Researcher: Which surface of the target, a bacterial ArsC family protein, does this 79-residue minibinder cover?

The target sequence is MTIFCYPNCSTCKRAIAYLESNGISYSYRNIQTQRPDKRELEAIIRQSGKDSKKFFNTSGQVYRSLALKEKLSHLKDDQILELLSSDGMLVKRPLLVCEQGVLVGFKESEWDAFFIRRGDAS

The starting binder is QNAIMAILRRIFKILKRIYRRLRRLRNRNGDSPILRRFIRIVRRMLAIMIELMGAGYENEDEDENRRDDDDEDRRRRNQ

Modeller: Its first two helices lie against the target's C-terminal helix, around Asp112 and Ile116, while its third reaches target Tyr6 and Gln61. All structures and outcomes here are model predictions, untested by experiment. Each candidate mutates the template, the best binder so far.

Researcher: The first candidate has Arg24→Gly, Arg43→Lys, Asp71→Ala and Asp73→Gln. The arginines hydrogen-bond to the target backbone at Ser21 and Ile116 respectively, Asp73 touches target Gln61, and Asp71 has no partner. Does this reduce binding?

Modeller: No, predicted binding holds, and the template stays. Both hydrogen bonds go, so neither seems essential, while Lys43 and Gln73 still rest against their target neighbours.

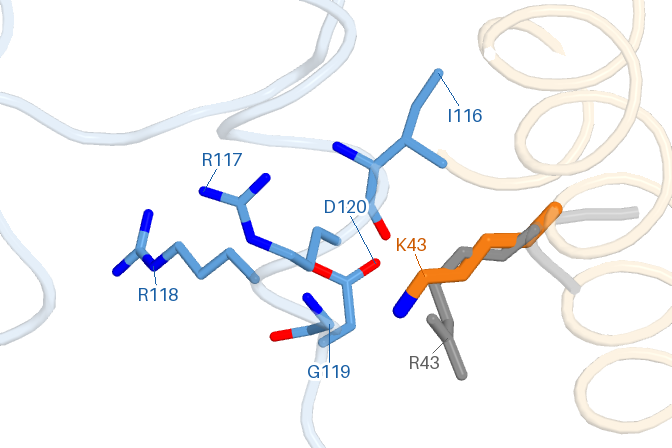
Arg43→Lys near target Ile116 and Gly119, with the old side chain gray, the new orange and target residues blue. Here and below, any dashes link polar atoms that lie close in one sampled model; only those that persist from model to model count as bonds in the text.

Researcher: Arg23 hydrogen-bonds to target Asn22's backbone, and Leu46 lies against target Ile116. Hypothetically, would Arg23→Tyr with Leu46→Tyr bind worse or better?

Modeller: Worse, by prediction, with no reliable placement. Tyrosine may crowd a spot that suits leucine, though losing Arg23 could also matter.

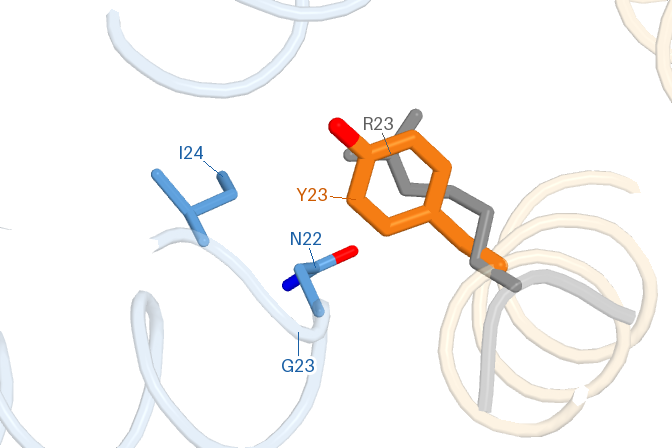
Arg23→Tyr, overlaid on the earlier pose, near target Asn22 and Gly23.

Researcher: Is complex formation favoured or disfavoured by Asp61→Pro and Glu62→Arg, at loop positions that graze target Lys107?

Modeller: Neither, in the model, so the template stands. Pro61 loses contact and Arg62 leans on target Lys107, suggesting these acids contribute little.

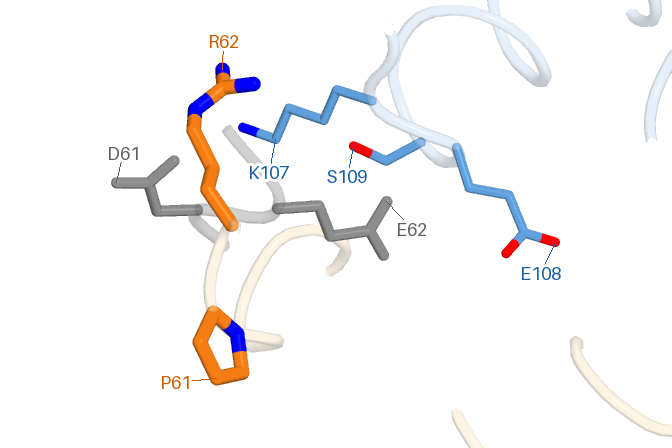
Asp61→Pro and Glu62→Arg near target Lys107.

Researcher: In the third helix, Arg67 has no steady partner and Asp73 touches target Gln61. Do Arg67→Glu and Asp73→Glu reduce binding?

Modeller: No, computed binding holds, and neither is kept. Glu67 and Glu73 only brush target Ser59 and Gln61, probably too lightly to matter.

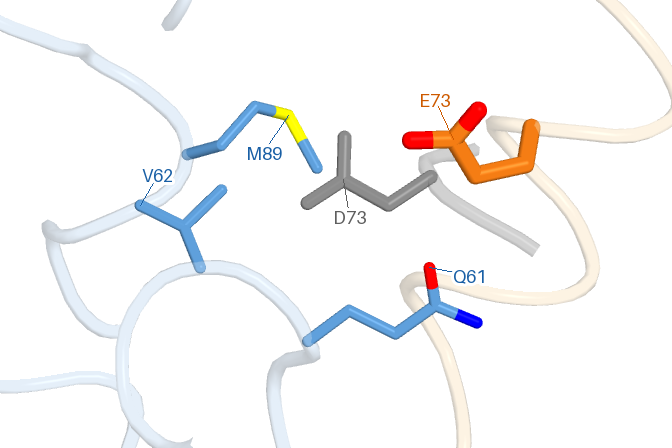
Asp73→Glu near target Gln61 and Val62.

Researcher: First-helix Lys16 forms salt bridges with target Glu108 and Asp112, while Arg76 is unpaired. Would Lys16→Glu with Arg76→Glu bind worse or better?

Modeller: Worse, the model predicts, and it cannot place the binder confidently. An acid facing target acids likely repels them, although that mutation isn't isolated.

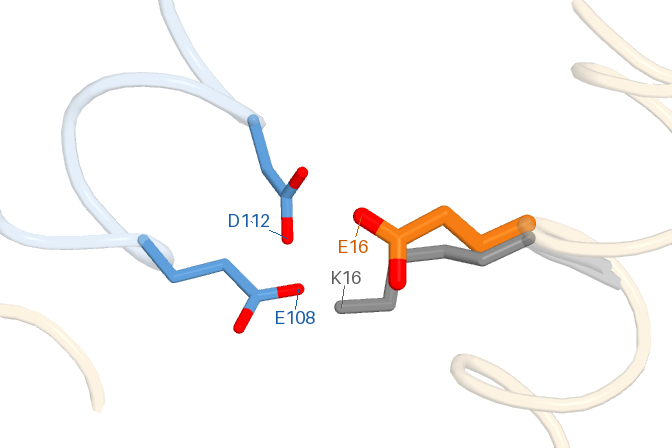
Lys16→Glu, overlaid on the earlier pose, near target Glu108 and Asp112.

Researcher: Gly56, in the second helix, has no lasting target contact. Is complex formation favoured or disfavoured by Gly56→Leu?

Modeller: Favoured, by prediction, and this becomes the template. Leu56 makes no steady contact either, so the interface doesn't explain it. Leucine may stabilise the helix better than flexible glycine.

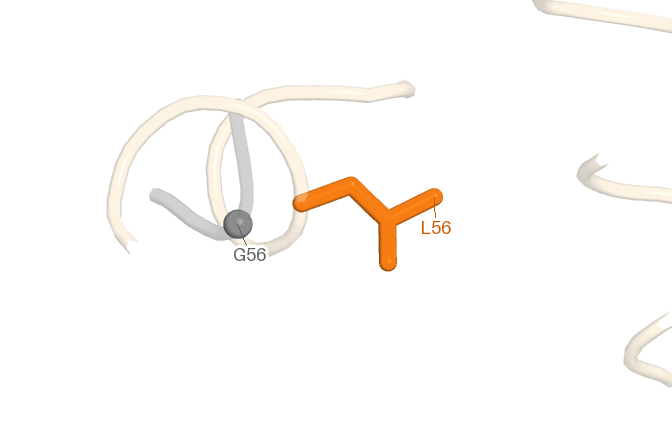
Gly56→Leu, with no target residue close enough to draw.

Researcher: Do Arg24→Ala and Arg43→Leu, replacing the hydrogen-bond donors to target Ser21 and Ile116, reduce binding?

Modeller: Yes, predicted binding falls and the pose becomes uncertain. Glycine at 24 was tolerated alongside lysine at 43, so I suspect 43 prefers a positive charge.

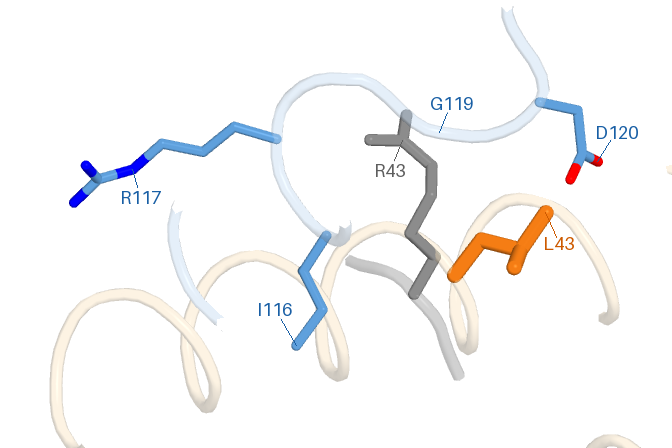
Arg43→Leu, overlaid on the earlier pose, near target Ile116 and Asp120.

Researcher: Lys16 still pairs with the target's acids, and Arg75 touches target Asn8. Would Lys16→Phe with Arg75→Leu bind worse or better?

Modeller: Much worse, in the model, with no dependable pose. Like glutamate, phenylalanine cannot make Lys16's salt bridges, a plausible shared cause, though Arg75 may contribute.

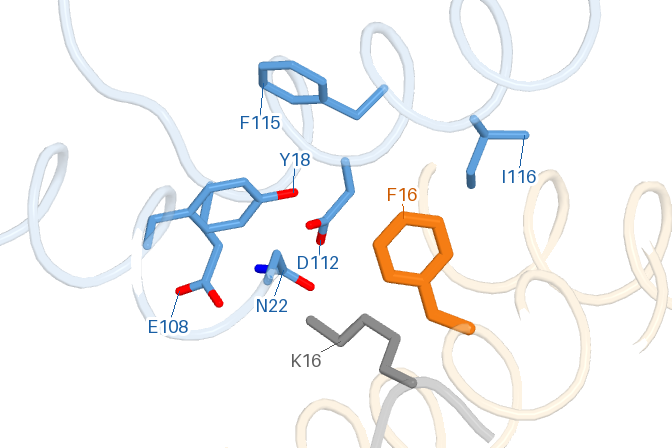
Lys16→Phe near target Glu108 and Asp112.

Researcher: In the first helix, Phe12 grazes target Asp112 and Ile116, and Arg26 pairs with target Asp120. Is complex formation favoured or disfavoured by Phe12→Met and Arg26→Asn?

Modeller: Strongly disfavoured, by prediction, and no pose is convincing. Short, neutral asparagine cannot form that salt bridge, and the aromatic ring may also be missed.

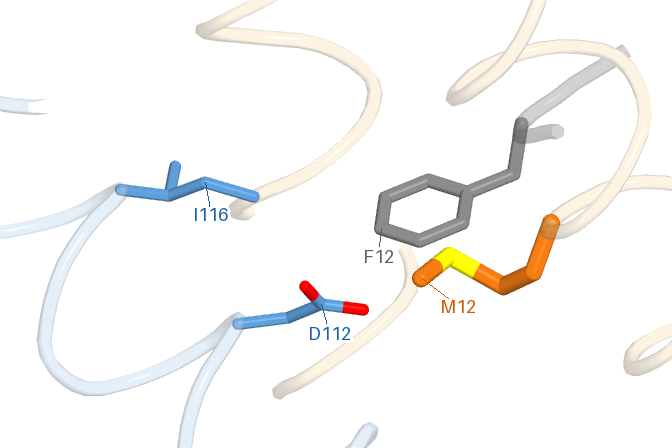
Phe12→Met near target Asp112 and Ile116.

Researcher: Next come Glu51→His, Glu60→Lys, Asp69→Leu and Glu72→Arg. Glu51 pairs with target Arg117, Glu60 is free, Asp69 grazes target Asn57 and Ser59, and Glu72 rests on target Tyr6 and Met89. Do they reduce binding?

Modeller: Yes, computed binding drops. The binder shifts, and no new residue holds a contact. The lost salt bridge and packing probably share the blame.

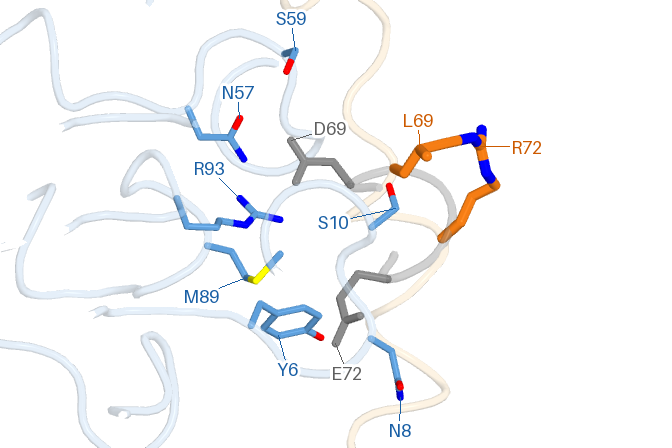
Glu72→Arg and Asp69→Leu near target Tyr6, Asn57 and Met89.

Researcher: Loop residue Glu64 has no steady partner in this template. Would Glu64→Arg bind worse or better?

Modeller: Neither, by prediction, and it isn't kept. Arg64 finds no partner either, which may explain the tolerance, although the binder shifts and loses its contact with target Gln61.

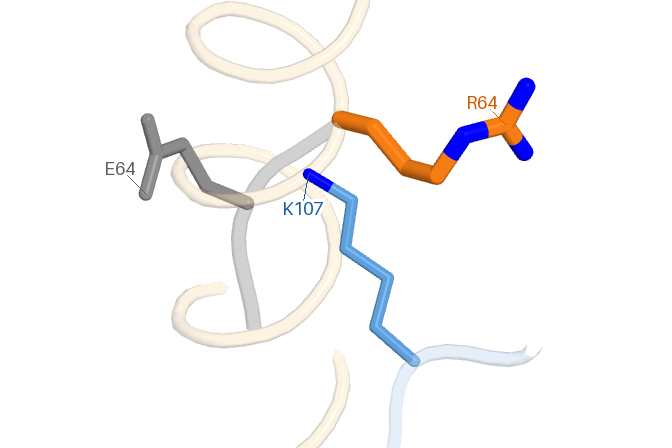
Glu64→Arg near target Lys107, with the old binder overlaid on the new pose.

Researcher: Is complex formation favoured or disfavoured by Phe12→His, Arg66→Asp, Asp68→Lys and Asp69→Tyr? Asp68 hydrogen-bonds to target Thr11, Phe12 grazes target Asp112 and Ile116, and the others brush target Ser59.

Modeller: Heavily disfavoured, in the model, with no trustworthy placement. Lysine cannot accept Asp68's hydrogen bond, and Phe12 is again replaced, but the causes can't be separated.

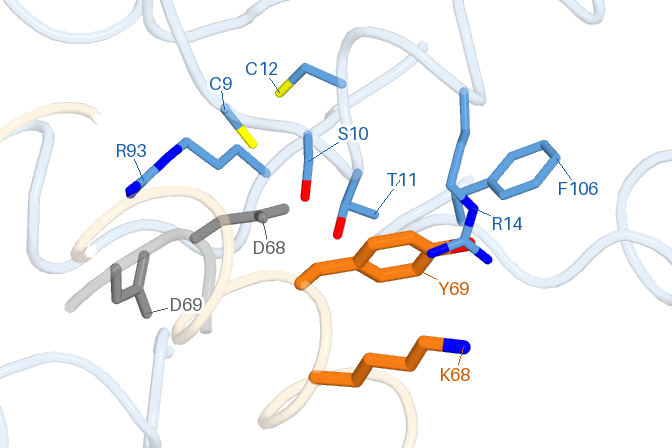
Asp69→Tyr and Asp68→Lys, overlaid on the earlier pose, near target Thr11 and Arg93.

Researcher: Do Arg23→Trp, Arg43→Gln, Glu60→Asp and Glu62→Asp reduce binding? Arg23 engages target Asn22 and Asp120, Arg43 bonds to target Ile116's backbone, Glu60 is free, and Glu62 grazes target Lys107.

Modeller: Yes, predicted binding falls sharply, leaving the pose unresolved. The loop changes keep their charge, so losing positive charge near the target's C-terminal end seems the likelier cause.

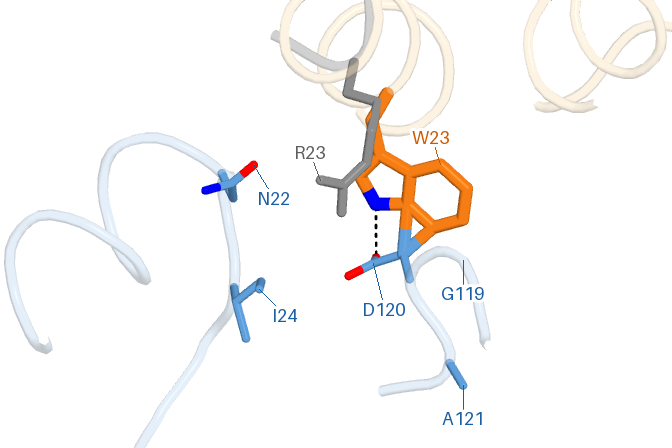
Arg23→Trp near target Asn22 and Asp120.

Researcher: In the second helix, Glu51 pairs with target Arg117 and Gly54 has no partner. Would Glu51→Asp with Gly54→Glu bind worse or better?

Modeller: Better, by prediction, giving a new template. Asp51 and Glu54 both form salt bridges with target Arg117. The added pairing probably helps, though neither mutation appears alone.

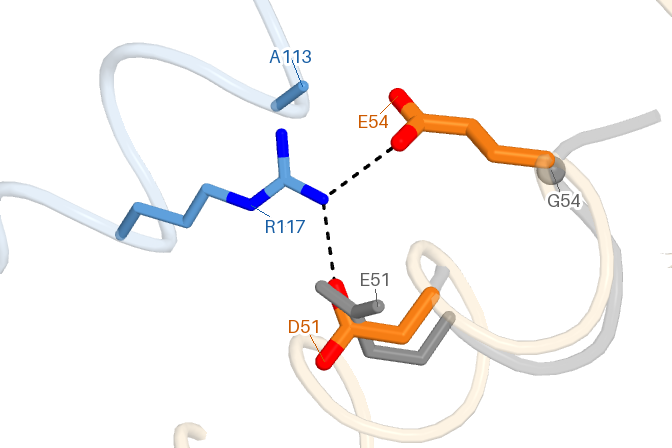
Glu51→Asp and Gly54→Glu near target Ala113 and Arg117.

Researcher: Asp61 grazes target Lys107, Glu64 and Asp69 now pair with target Arg14 and Arg93 respectively, and Arg67 is free. Is complex formation favoured or disfavoured by Asp61→Glu, Glu64→Arg, Arg67→Glu and Asp69→Glu?

Modeller: Neither, in the model, and the template remains. None of the replacements holds a contact, so those salt bridges appear dispensable.

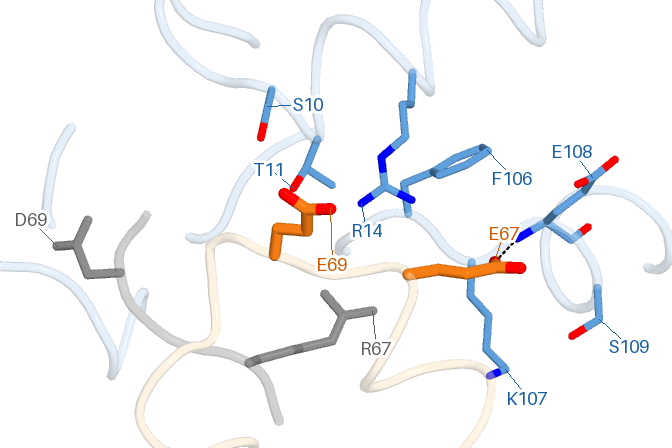
Asp69→Glu and Arg67→Glu near target Thr11 and Arg14, with the old binder overlaid on the new pose.

Researcher: Ala47, within the second helix, lightly touches target Ile116. Does Ala47→Pro reduce binding?

Modeller: Yes, predicted binding drops steeply, with no credible pose. Proline lacks the backbone hydrogen a helix needs, and probably distorts this one where it meets the target.

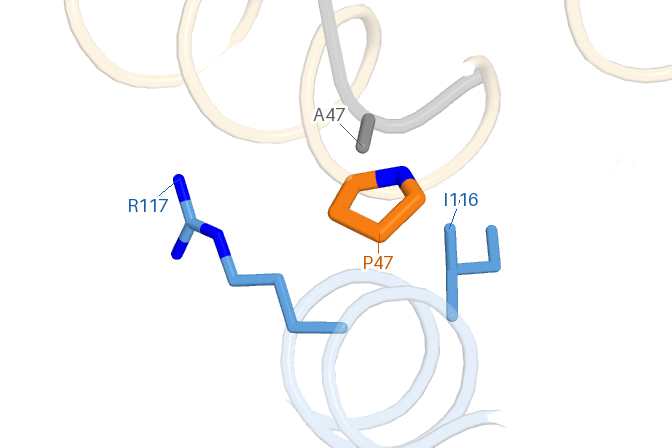
Ala47→Pro, overlaid on the earlier pose, near target Ile116 and Arg117.

Researcher: Would Asn27→Arg, Ile41→Thr, Ala47→Ile and Asp73→Glu bind worse or better? Of these, only Ala47 currently touches the target, lightly, at Ile116.

Modeller: Better, the model predicts, and they all enter the template. Arg27 hydrogen-bonds to target Asn22's backbone, a contact Arg23 loses. Ile47 lies against target Arg117, Glu73 meets target Gln61, and Thr41 has no partner. Longer side chains may fill gaps, but no single mutation can be credited.

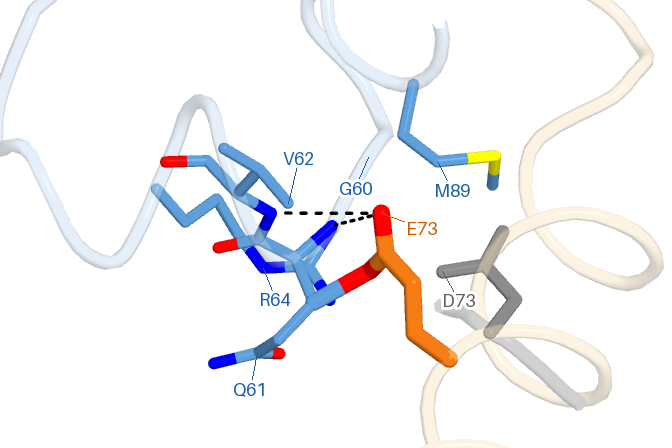
Asp73→Glu near target Gln61 and Arg64, with the old binder overlaid on the new pose.

Researcher: Neither Asp31, in a loop, nor Met45, in the second helix, holds a target contact. Is complex formation favoured or disfavoured by Asp31→Glu and Met45→Ile?

Modeller: Neither, by prediction, so they aren't kept. These conservative replacements also stay off the interface, probably explaining the indifference.

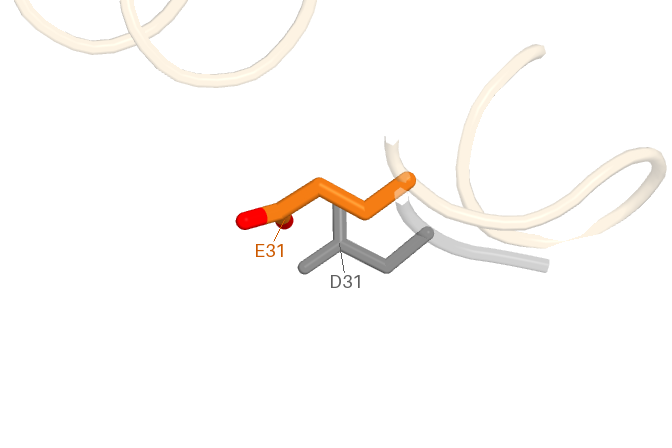
Asp31→Glu, with no target residue close enough to draw.

Researcher: Which design is best overall?

Modeller: The one carrying Asn27→Arg, Ile41→Thr, Ala47→Ile, Glu51→Asp, Gly54→Glu, Gly56→Leu and Asp73→Glu. It is predicted to bind far better than the start, with a confidently modelled interface.

Its sequence is QNAIMAILRRIFKILKRIYRRLRRLRRRNGDSPILRRFIRTVRRMLIIMIDLMEALYENEDEDENRRDDDDEERRRRNQ

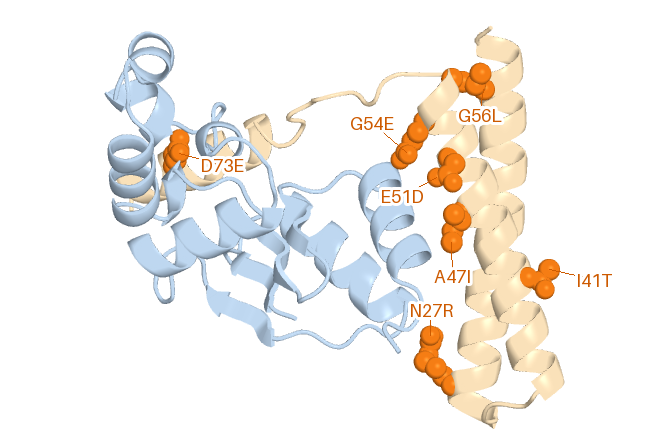
The final complex, with the target pale blue, the binder pale orange and mutated side chains as orange spheres.

Researcher: What does this target want from a binder?

Modeller: The predictions favour hydrophobic side chains around target Ile116 and Arg117, from binder Phe12, Leu46, Ile47 and Ile50, bordered by complementary charges. Binder Lys16 and Arg20 meet the acidic patch of target Glu108 and Asp112, binder Arg23 and Arg26 meet target Asp120, and acids at binder 51 and 54 meet target Arg117. Arginines at binder 27 and 43 bond to the target backbone. In the binder's third helix, Asp68 hydrogen-bonds to target Thr11 and Glu72 rests on target Tyr6 and Met89, while the preceding loop tolerates change.

Most of this evidence comes from grouped mutations, but the predictions favour leucine over glycine at binder 56, and argue against proline at 47, aromatics at 23 or 46, replacing Phe12, and removing the positive charge at 16, 23, 26 or 43.